# Minibinder design against ATP synthase subunit delta from Prevotellaceae

Target sequence: MNLGVISVRYARALLKEAVIEHQEDVLYAEMQTLLHSYFTVHELKIAVDSPMLSNEEKQNLLELACGGKVCSLTQKFIALILKKNRGELLQFMAASYVSIYRELKHITLSQLTTASPVDLETEQKVKQLIESYTHGEVEFSSKIDTDLIGGFILEYDSYRMDASVQTKLRKVLSALNG

Starting binder: QRMSRAAAEAFLDAIELLLEIVYEARKAGDDSNDELYARLQDLESYALEYLLRAMEEEEEEEEEEQ

The two are predicted to dock like this:
């Protein structure tokens, strides 16, 4: 069985039930927190996959990784997955839930990459501009990559605008060699 | 009549076993069961949703019988 296929099917069922119970937004935040925990605390995956921990211990750990006090649907879902011995898939189920939720709610992901930090006001203006073009909610992130030298890269949906000094230099160098 | 939690879990396990069988046939080029595959996925979804709700209902029913 393809493990990604199972994870998507479970995430779809979870979202469907969450919408019925009006918990889909809360569950979205809790699944995002869980994903962040997996990314920043490598020991989480080791512990969840360990045969040395009971399902009760794994439950408590996973609820903490979701933010501590989680909604009842999150508690029940984790319990179900642990009972089926599918704890290793929880990371991928959370990722699938987040992705499917964004599709349902028409949320556009956007990322601004700059050579140096930008202030919050500039980030908000860029977010608002993207919202005006996409006509939906935007989840905005920024990152710093000094290799850009200057300028920026803005990505949202299938669009990518690369106005970095790095790319300008690369194009000039490519033209000189070709 | 409501299905017990244990019976619903067994039903889910059976559906997923059938999904594995049909998936392997499809992977081998046999697409004659595509409608069955879709229906089994629908049943899996219903079983999962039921278990997410039924766990509370079964616990309440057991307490009332005590």
């Amino acid at each position: 069985m393809n493990l990604g296929v199972i994870s998507v099917r479970y995430a779809r069922a979870l979202l469907k039930e969450a919408v019925i119970e009006h918990q889909e937004d809360v569950l979205y935040a809790e699944m995002q927190t869980l994903l962040h925990s997996y990314f920043t605390v490598h020991e989480l995956k080791i512990a969840v996959d360990s045969p040395m921990l009971s399902n009760e211990e794994k439950q408590n750990l996973l609820e903490l990784a979701c933010g501590g006090k989680v909604c009842s649907l999150t508690q029940k879902f984790i319990a179900l997955i642990l009972k089926k011995n599918r704890g290793e898939l929880l990371q991928f189920m959370a990722a699938s839930y987040v992705s499917i939720y964004r599709e349902l709610k028409h949320i556009t992901l956007s990322q601004l990459t700059t050579a140096s930090p930008v202030d919050l006001e500039t980030e908000q203006k860029v977010k608002q501009l993207i919202e005006s073009y996409t006509h939906g909610e935007v989840e905005f992130s920024s990152k710093i990559d000094t290799d850009l030298i200057g300028g920026f890269i803005l990505e949202y949906d299938s669009y990518r605008m690369d106005a970095s000094v790095q790319t300008k230099l690369r194009k000039v160098l490519s033209a000189l060699n070709g | 009549q409501r299905m017990s939690r244990a019976a619903a879990e067994a039903f889910l396990d059976a559906i997923e076993l059938l999904l594995e069988i049909v998936y392997e046939a499809r992977k081998a080029g046999d697409d004659s069961n595509d409608e069955l595959y879709a229906r089994l996925q629908d049943l899996e979804s219903y079983a999962l949703e039921y278990l997410l709700r039924a766990m509370e209902e079964e616990e309440e029913e057991e307490e009332e019988e005590q």

All structures and binding outcomes described here are computed predictions, not measurements.

## 1. L12Y/E56D

The binder substitutions L12Y/E56D rank far below the starting design, which serves as the reference. In the reference, L12 in helix 1 rests against target K84, and E56 in helix 3 forms a salt bridge with target K76. Tyrosine adds bulk, while aspartate keeps the charge but shortens its reach. The candidate cannot be placed reliably on the target, so its contacts are unknown.

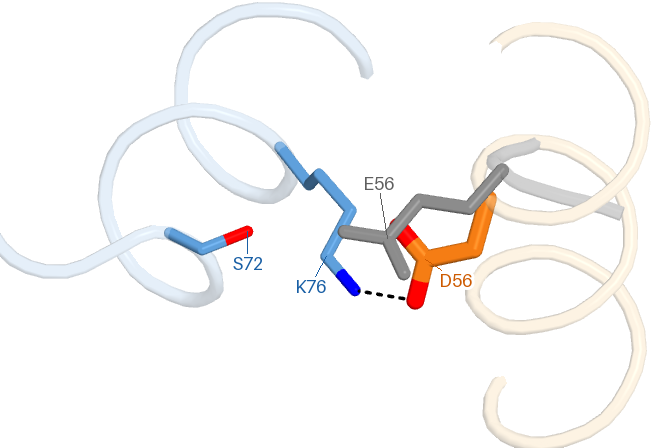
E56D beside target S72 and K76, with the old side chain gray, the new one orange and target residues blue. Throughout, dashed lines are the polar contacts of just the one model drawn; the text goes by what most predictions agree on, which may be fewer bonds.

## 2. E16W/R53Y

The calculation strongly disfavors E16W/R53Y. Binder E16 in helix 1 hydrogen-bonds to target Y10 and forms salt bridges with target K84 and R86. Binder R53 in helix 2 pairs with target E17. No dependable binding geometry emerges with aromatic rings in their place, plausibly because the complementary charges are gone.

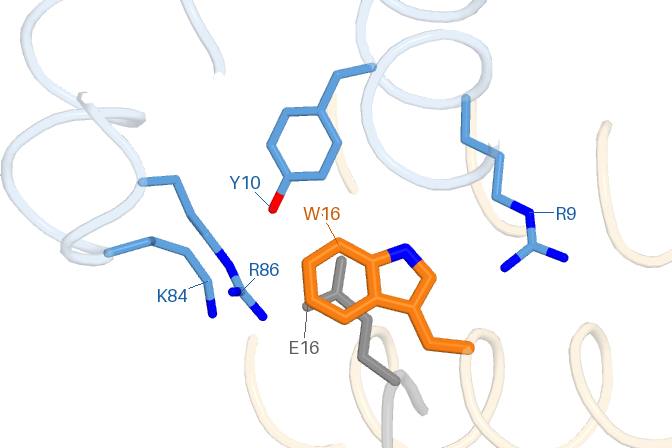
E16W with target R9, Y10, K84 and R86.

## 3. L12R/E20D/E44G/S45H

L12R/E20D/E44G/S45H ranks much lower than the reference. Binder E20 and S45 only graze target M1 and A13, respectively, so the other substitutions are easier to suspect. Arginine at 12 brings a positive charge toward target K84. Glycine at 44 removes a salt bridge with target R9 and may loosen helix 2. The candidate's placement is too uncertain to check either idea.

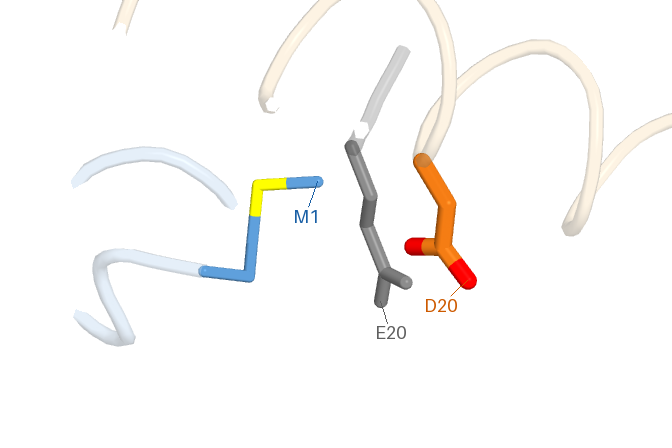
E20D near target M1, with the candidate overlaid on the reference's pose.

## 4. E20S/L48F/L52V

With E20S/L48F/L52V, the ranking drops steeply. Beyond trimming the peripheral E20, this candidate reshapes the hydrophobic face of helix 2. Binder L48 lies against target Y10 and A13, while L52 nestles among target L14, E17, L73, K76 and F77. Enlarging one leucine and shrinking the other could spoil the fit, though no reliable complex is available to show it.

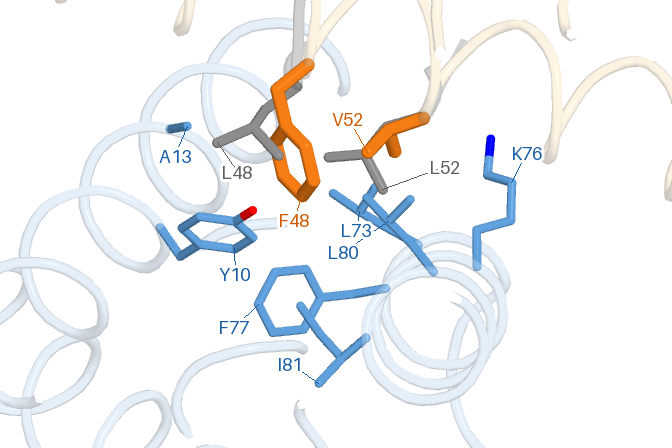
L52V and L48F overlaid on the reference's pose, with target Y10, A13, L73, K76, F77, L80 and I81.

## 5. E49Q/L52R

E49Q/L52R is heavily disfavored. Glutamine gives up the salt bridge from binder E49 to target K16, although it also removes a negative charge near target E17. Arginine at 52 would bring a charge into a largely nonpolar pocket bordered by target K76. That seems the likelier problem, but the candidate's position on the target is unresolved.

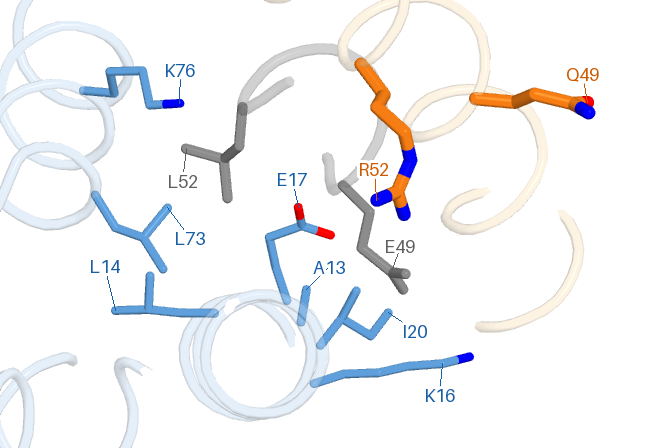
L52R and E49Q overlaid on the reference's pose, with target A13, L14, K16, E17, I20, L73 and K76.

## 6. L12M/E56D

The L12M/E56D candidate ranks lower, again without a trustworthy binding geometry. It differs from candidate 1 only at position 12 and loses less ground, suggesting that flexible methionine suits the space beside target K84 better than tyrosine does. The remaining penalty could come from methionine or from the shorter acid facing target K76.

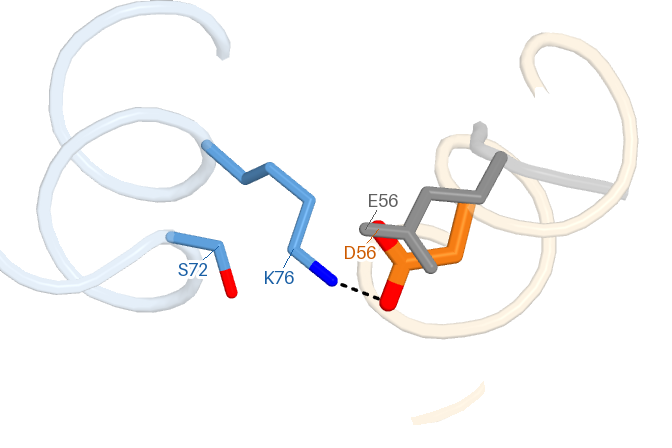
E56D with target S72 and K76.

## 7. R5Y/E49I

R5Y/E49I ranks higher and becomes the reference. Binder R5 in helix 1 sits close to the like-charged target K83, whereas Y5 is neutral and brushes target L80 and K83. I49 trades the salt bridge with target K16 for packing against K16 and E17, whose stems offer nonpolar surface. Both substitutions thus remove a likely repulsion, and either may explain the gain. Binder L51 and L52 also pick up contact with target L80, while L52 leaves target E17.

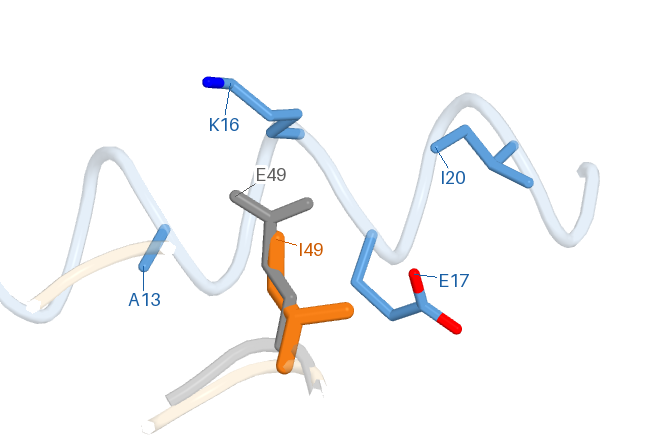
E49I with target A13, K16, E17 and I20.

## 8. D13Q/E16Y

D13Q/E16Y falls far below the new reference. Binder D13 pairs with target K84, and E16 with both K84 and R86. Glutamine and tyrosine can form hydrogen bonds but carry no charge to balance this basic patch. That may be why the calculation finds no convincing placement.

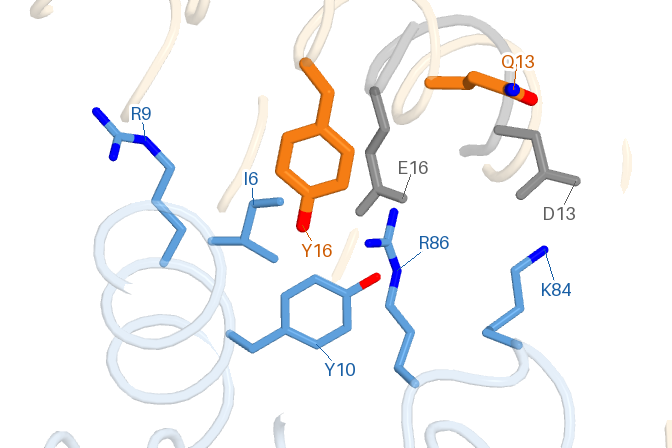
E16Y and D13Q with target I6, R9, Y10, K84 and R86.

## 9. L12M/E16H/E44D/L52M

The calculation ranks L12M/E16H/E44D/L52M much lower. Histidine removes the negative charge at binder position 16, and aspartate shortens the acid paired with target R9. Methionines replace the leucines against target K84 and in the pocket around target L73, F77 and L80. The complex is poorly defined, and these effects cannot be separated.

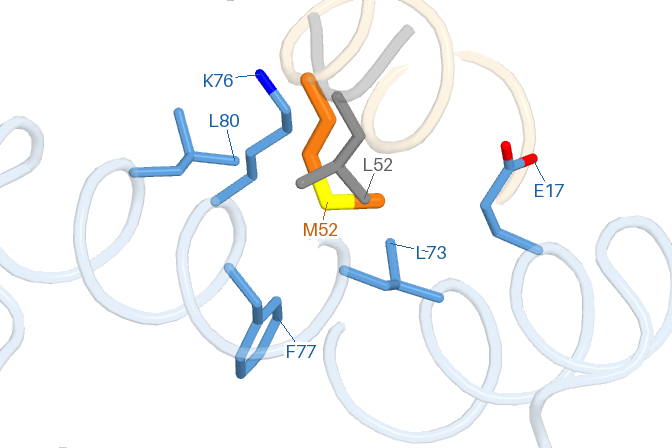
L52M with target E17, L73, K76, F77 and L80.

## 10. E9R/L51V

E9R/L51V is disfavored relative to the reference. Binder E9 in helix 1 forms a salt bridge with target K83. The arginine replacing it lies against target L80 and K84, close to the lysine's positive charge. In helix 2, V51 keeps the leucine's contact with target L80. The charge reversal therefore looks the more probable cause, though it is not tested alone.

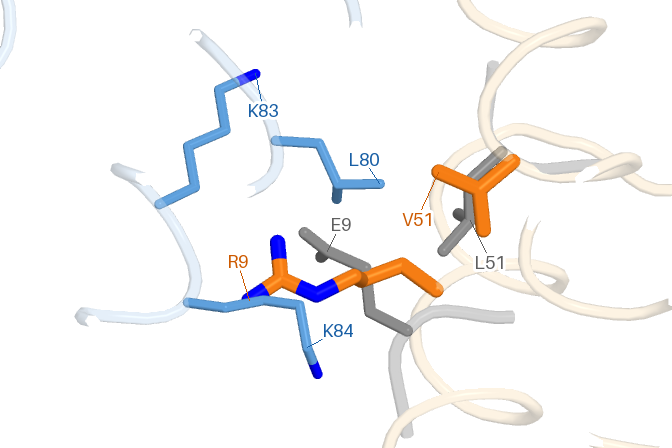
E9R and L51V with target L80, K83 and K84.

## 11. D13F/L19R/E20L

A large drop in rank follows D13F/L19R/E20L. Phenylalanine cannot keep the salt bridge from binder D13 to target K84. Binder L19 and E20 only skim target R9 and M1, respectively, but arginine at 19 would place like charges together. Helix 1 becomes less negative opposite a basic surface, a possible reason that no reliable complex is predicted.

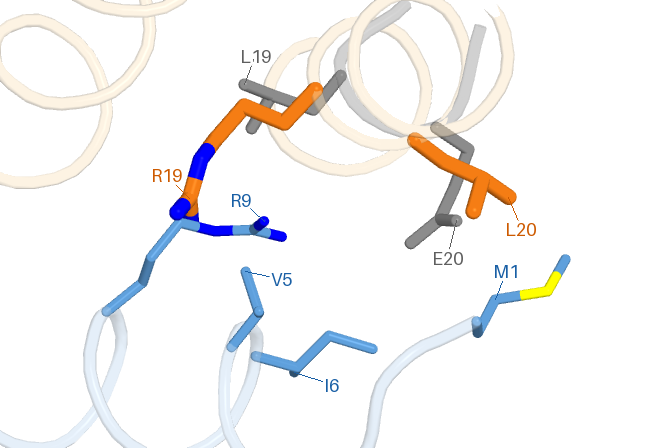
E20L and L19R overlaid on the reference's pose, with target M1, V5, I6 and R9.

## 12. L12P/Y37W/E44T

L12P/Y37W/E44T ranks far lower. Proline replaces the leucine against target K84 and may distort helix 1, since it lacks a backbone NH for hydrogen bonding. Threonine at 44 cannot form the salt bridge with target R9. Tryptophan enlarges binder Y37, which has only glancing contact with target V5 and R9. The candidate's own contacts cannot be determined.

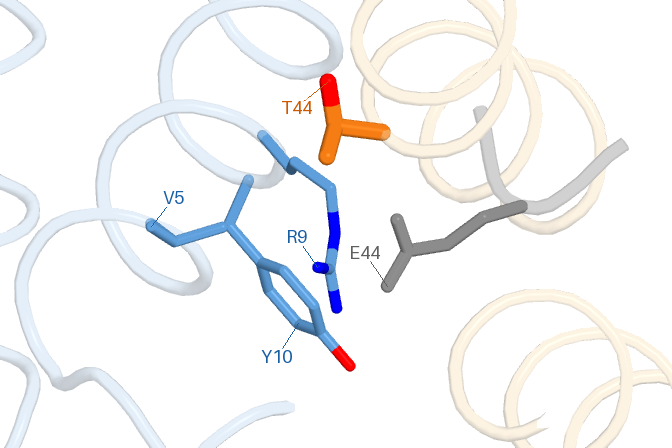
E44T overlaid on the reference's pose, with target V5, R9 and Y10.

## 13. E16K/S45P/L48F/E56D

E16K/S45P/L48F/E56D is strongly disfavored. The new lysine hydrogen-bonds to the backbone of target K84, but loses the glutamate's salt bridges and lies against the like-charged target R86. Binder P45 meets target R9 and Y10, F48 shifts from target A13 toward F77, L80 and I81 while keeping Y10, and D56 still pairs with target K76.

Elsewhere, binder Y5, E9 and E44 gain polar contacts with target K83, K84 and Y10, respectively, while some packing is lost. The charge reversal and a proline within helix 2 may outweigh these new contacts.

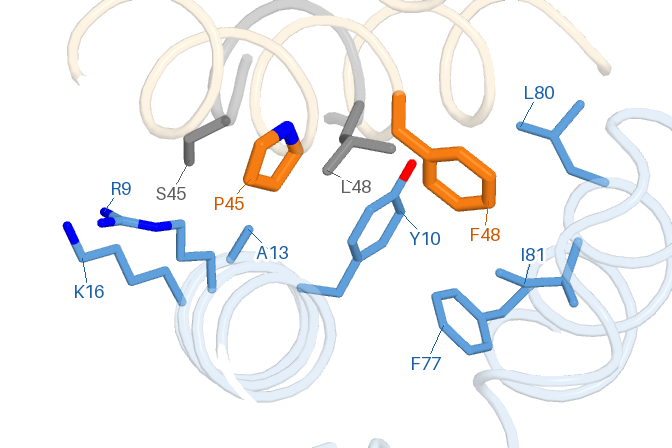
L48F and S45P with target R9, Y10, A13, K16, F77, L80 and I81.

## 14. I49W/L52V

I49W/L52V ranks about level with the reference, which is retained. Binder V52 keeps contact with target K76 and L80 but loses L73, F77 and the backbone hydrogen bond to K76. W49 leaves target K16, spreads across A13, L14, E17, L73 and F77, and hydrogen-bonds to the A13 backbone. The large ring appears to fill space that valine vacates, a compensation missing from candidate 4. In helix 1, binder E9 switches from target K83 to K84, and E16 loses its salt bridge with K84.

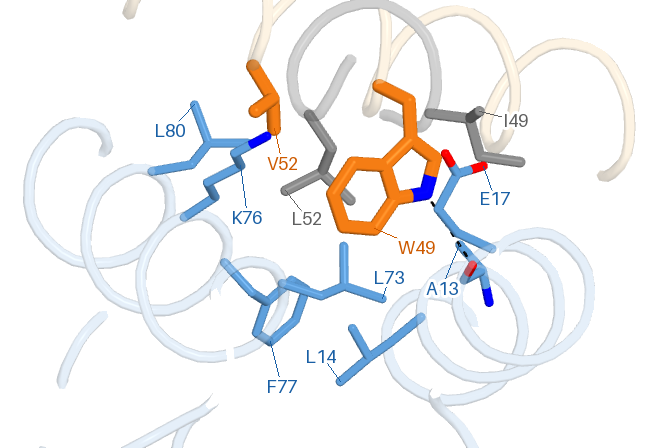
I49W and L52V with target A13, L14, E17, L73, K76, F77 and L80.

## 15. Q41E/S45L/I49M

The calculation favors Q41E/S45L/I49M, making it the reference. All these positions lie in helix 2. Where binder S45 only grazes target A13, leucine settles against A13 and K16. M49 keeps the contacts with target K16 and E17, and binder L52 regains E17. E41 rests against target R9 as glutamine does, with a complementary charge but no salt bridge. Fuller nonpolar coverage is a reasonable explanation, though no substitution is isolated.

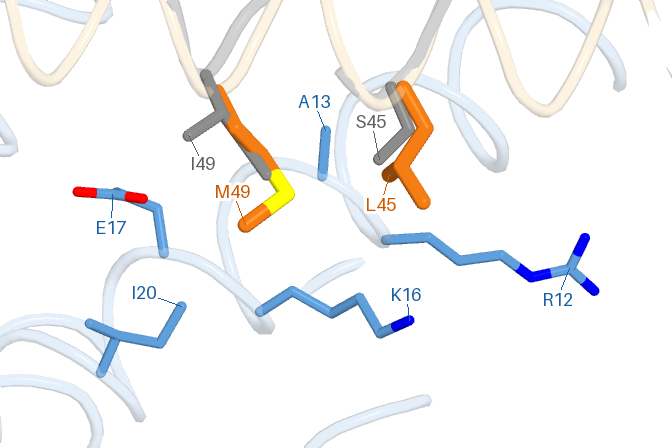
I49M and S45L with target R12, A13, K16, E17 and I20.

## 16. E16W/E20D/M55W

E16W/E20D/M55W ranks far beneath the reference and has no well-defined placement. Tryptophan again removes the acid that links binder position 16 to target Y10, K84 and R86, the change shared with candidate 2. Aspartate shortens E20 near target M1. The other tryptophan might crowd target K76, A79 and L80, which binder M55 covers from the loop after helix 2.

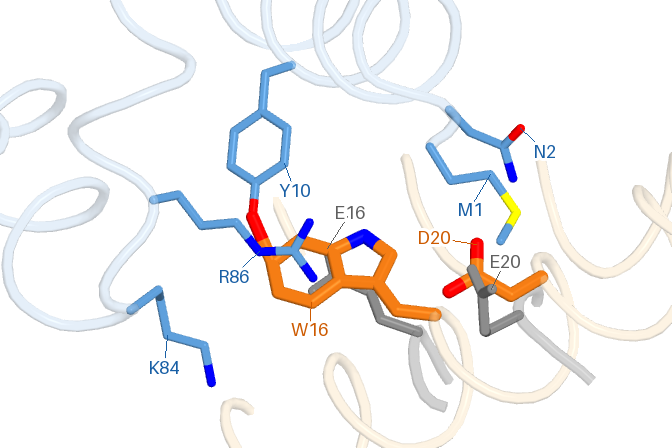
E16W and E20D with target M1, N2, Y10, K84 and R86.

## 17. E24D/A54I/M55G/E63R

E24D/A54I/M55G/E63R ranks higher and takes over as the reference. Binder D24 loses a faint contact with target M1, and position 63 makes no lasting contact before or after. I54 newly brushes target K76, while G55 gives up the methionine's packing and only skims that lysine.

These contacts do not explain the gain, but neighboring residues also change. Binder R53 gains a backbone hydrogen bond with target K76 and E56 a salt bridge with target K83, although L52 loses target E17. Glycine may let the loop adopt a more suitable shape.

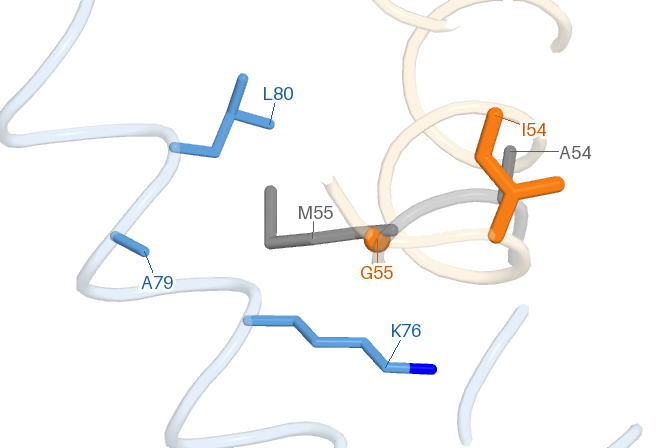
M55G and A54I with target K76, A79 and L80.

## 18. A14N/E61A/E64R

The ranking is essentially unchanged by A14N/E61A/E64R, and the reference stays. Binder position 14 in helix 1 and positions 61 and 64 in helix 3 have no persistent target contact with either set of side chains, which probably explains the tolerance. A new salt bridge between binder E58 and target K76 brings no evident benefit.

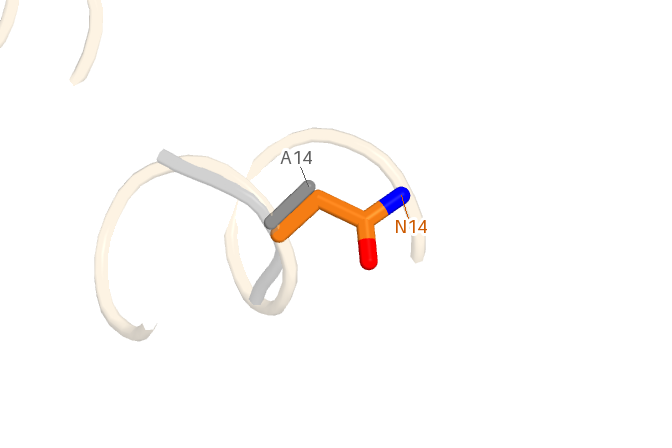
A14N, with no target residue close enough to be drawn.

## Final design and what the predictions favor

Candidate 17 is the best design overall. It carries R5Y/E24D/Q41E/S45L/E49M/A54I/M55G/E63R, ranks far above the start and has a confidently predicted interface.

Final binder: QRMSYAAAEAFLDAIELLLEIVYDARKAGDDSNDELYARLEDLELYALMYLLRIGEEEEEEEREEQ

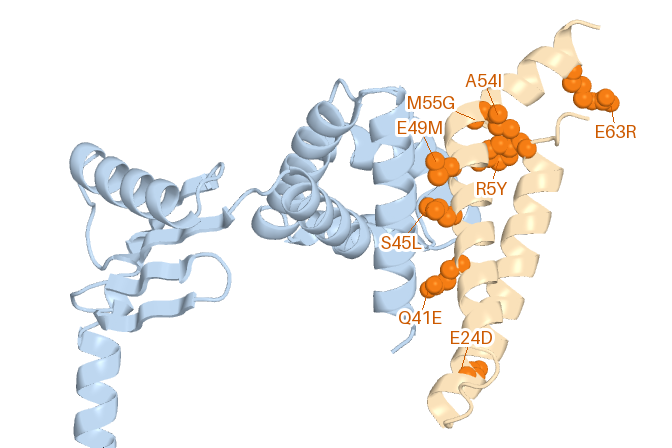
The final complex, with the target pale blue, the binder pale orange and side chains that differ from the start as orange spheres.

The predictions favor acids facing the target's basic residues: binder E9 and E56 with K83, D13 with K84, E16 with K84 and R86, and E44 with R9. Binder E16 also hydrogen-bonds to target Y10, and every candidate replacing it ranks far lower, although always alongside other substitutions. Binder R53 supplies the opposite pairing, with target E17.

Along helix 2, the calculation favors medium-sized nonpolar side chains. Binder L45, L48 and M49 cover target Y10, A13, K16 and E17. Binder L51 meets target L80, and L52 fills the pocket of target L14, L73, K76, F77 and L80. Valine at 52 is tolerated only in the candidate with tryptophan at 49. In helix 1, no candidate replacing L12, beside target K84, matches its reference.

The predictions argue against positive charges opposite target R9, K83, K84 and R86, against arginine in the nonpolar pocket, and against proline within the contacting helices. Aromatic replacements for the salt-bridging residues are also best avoided.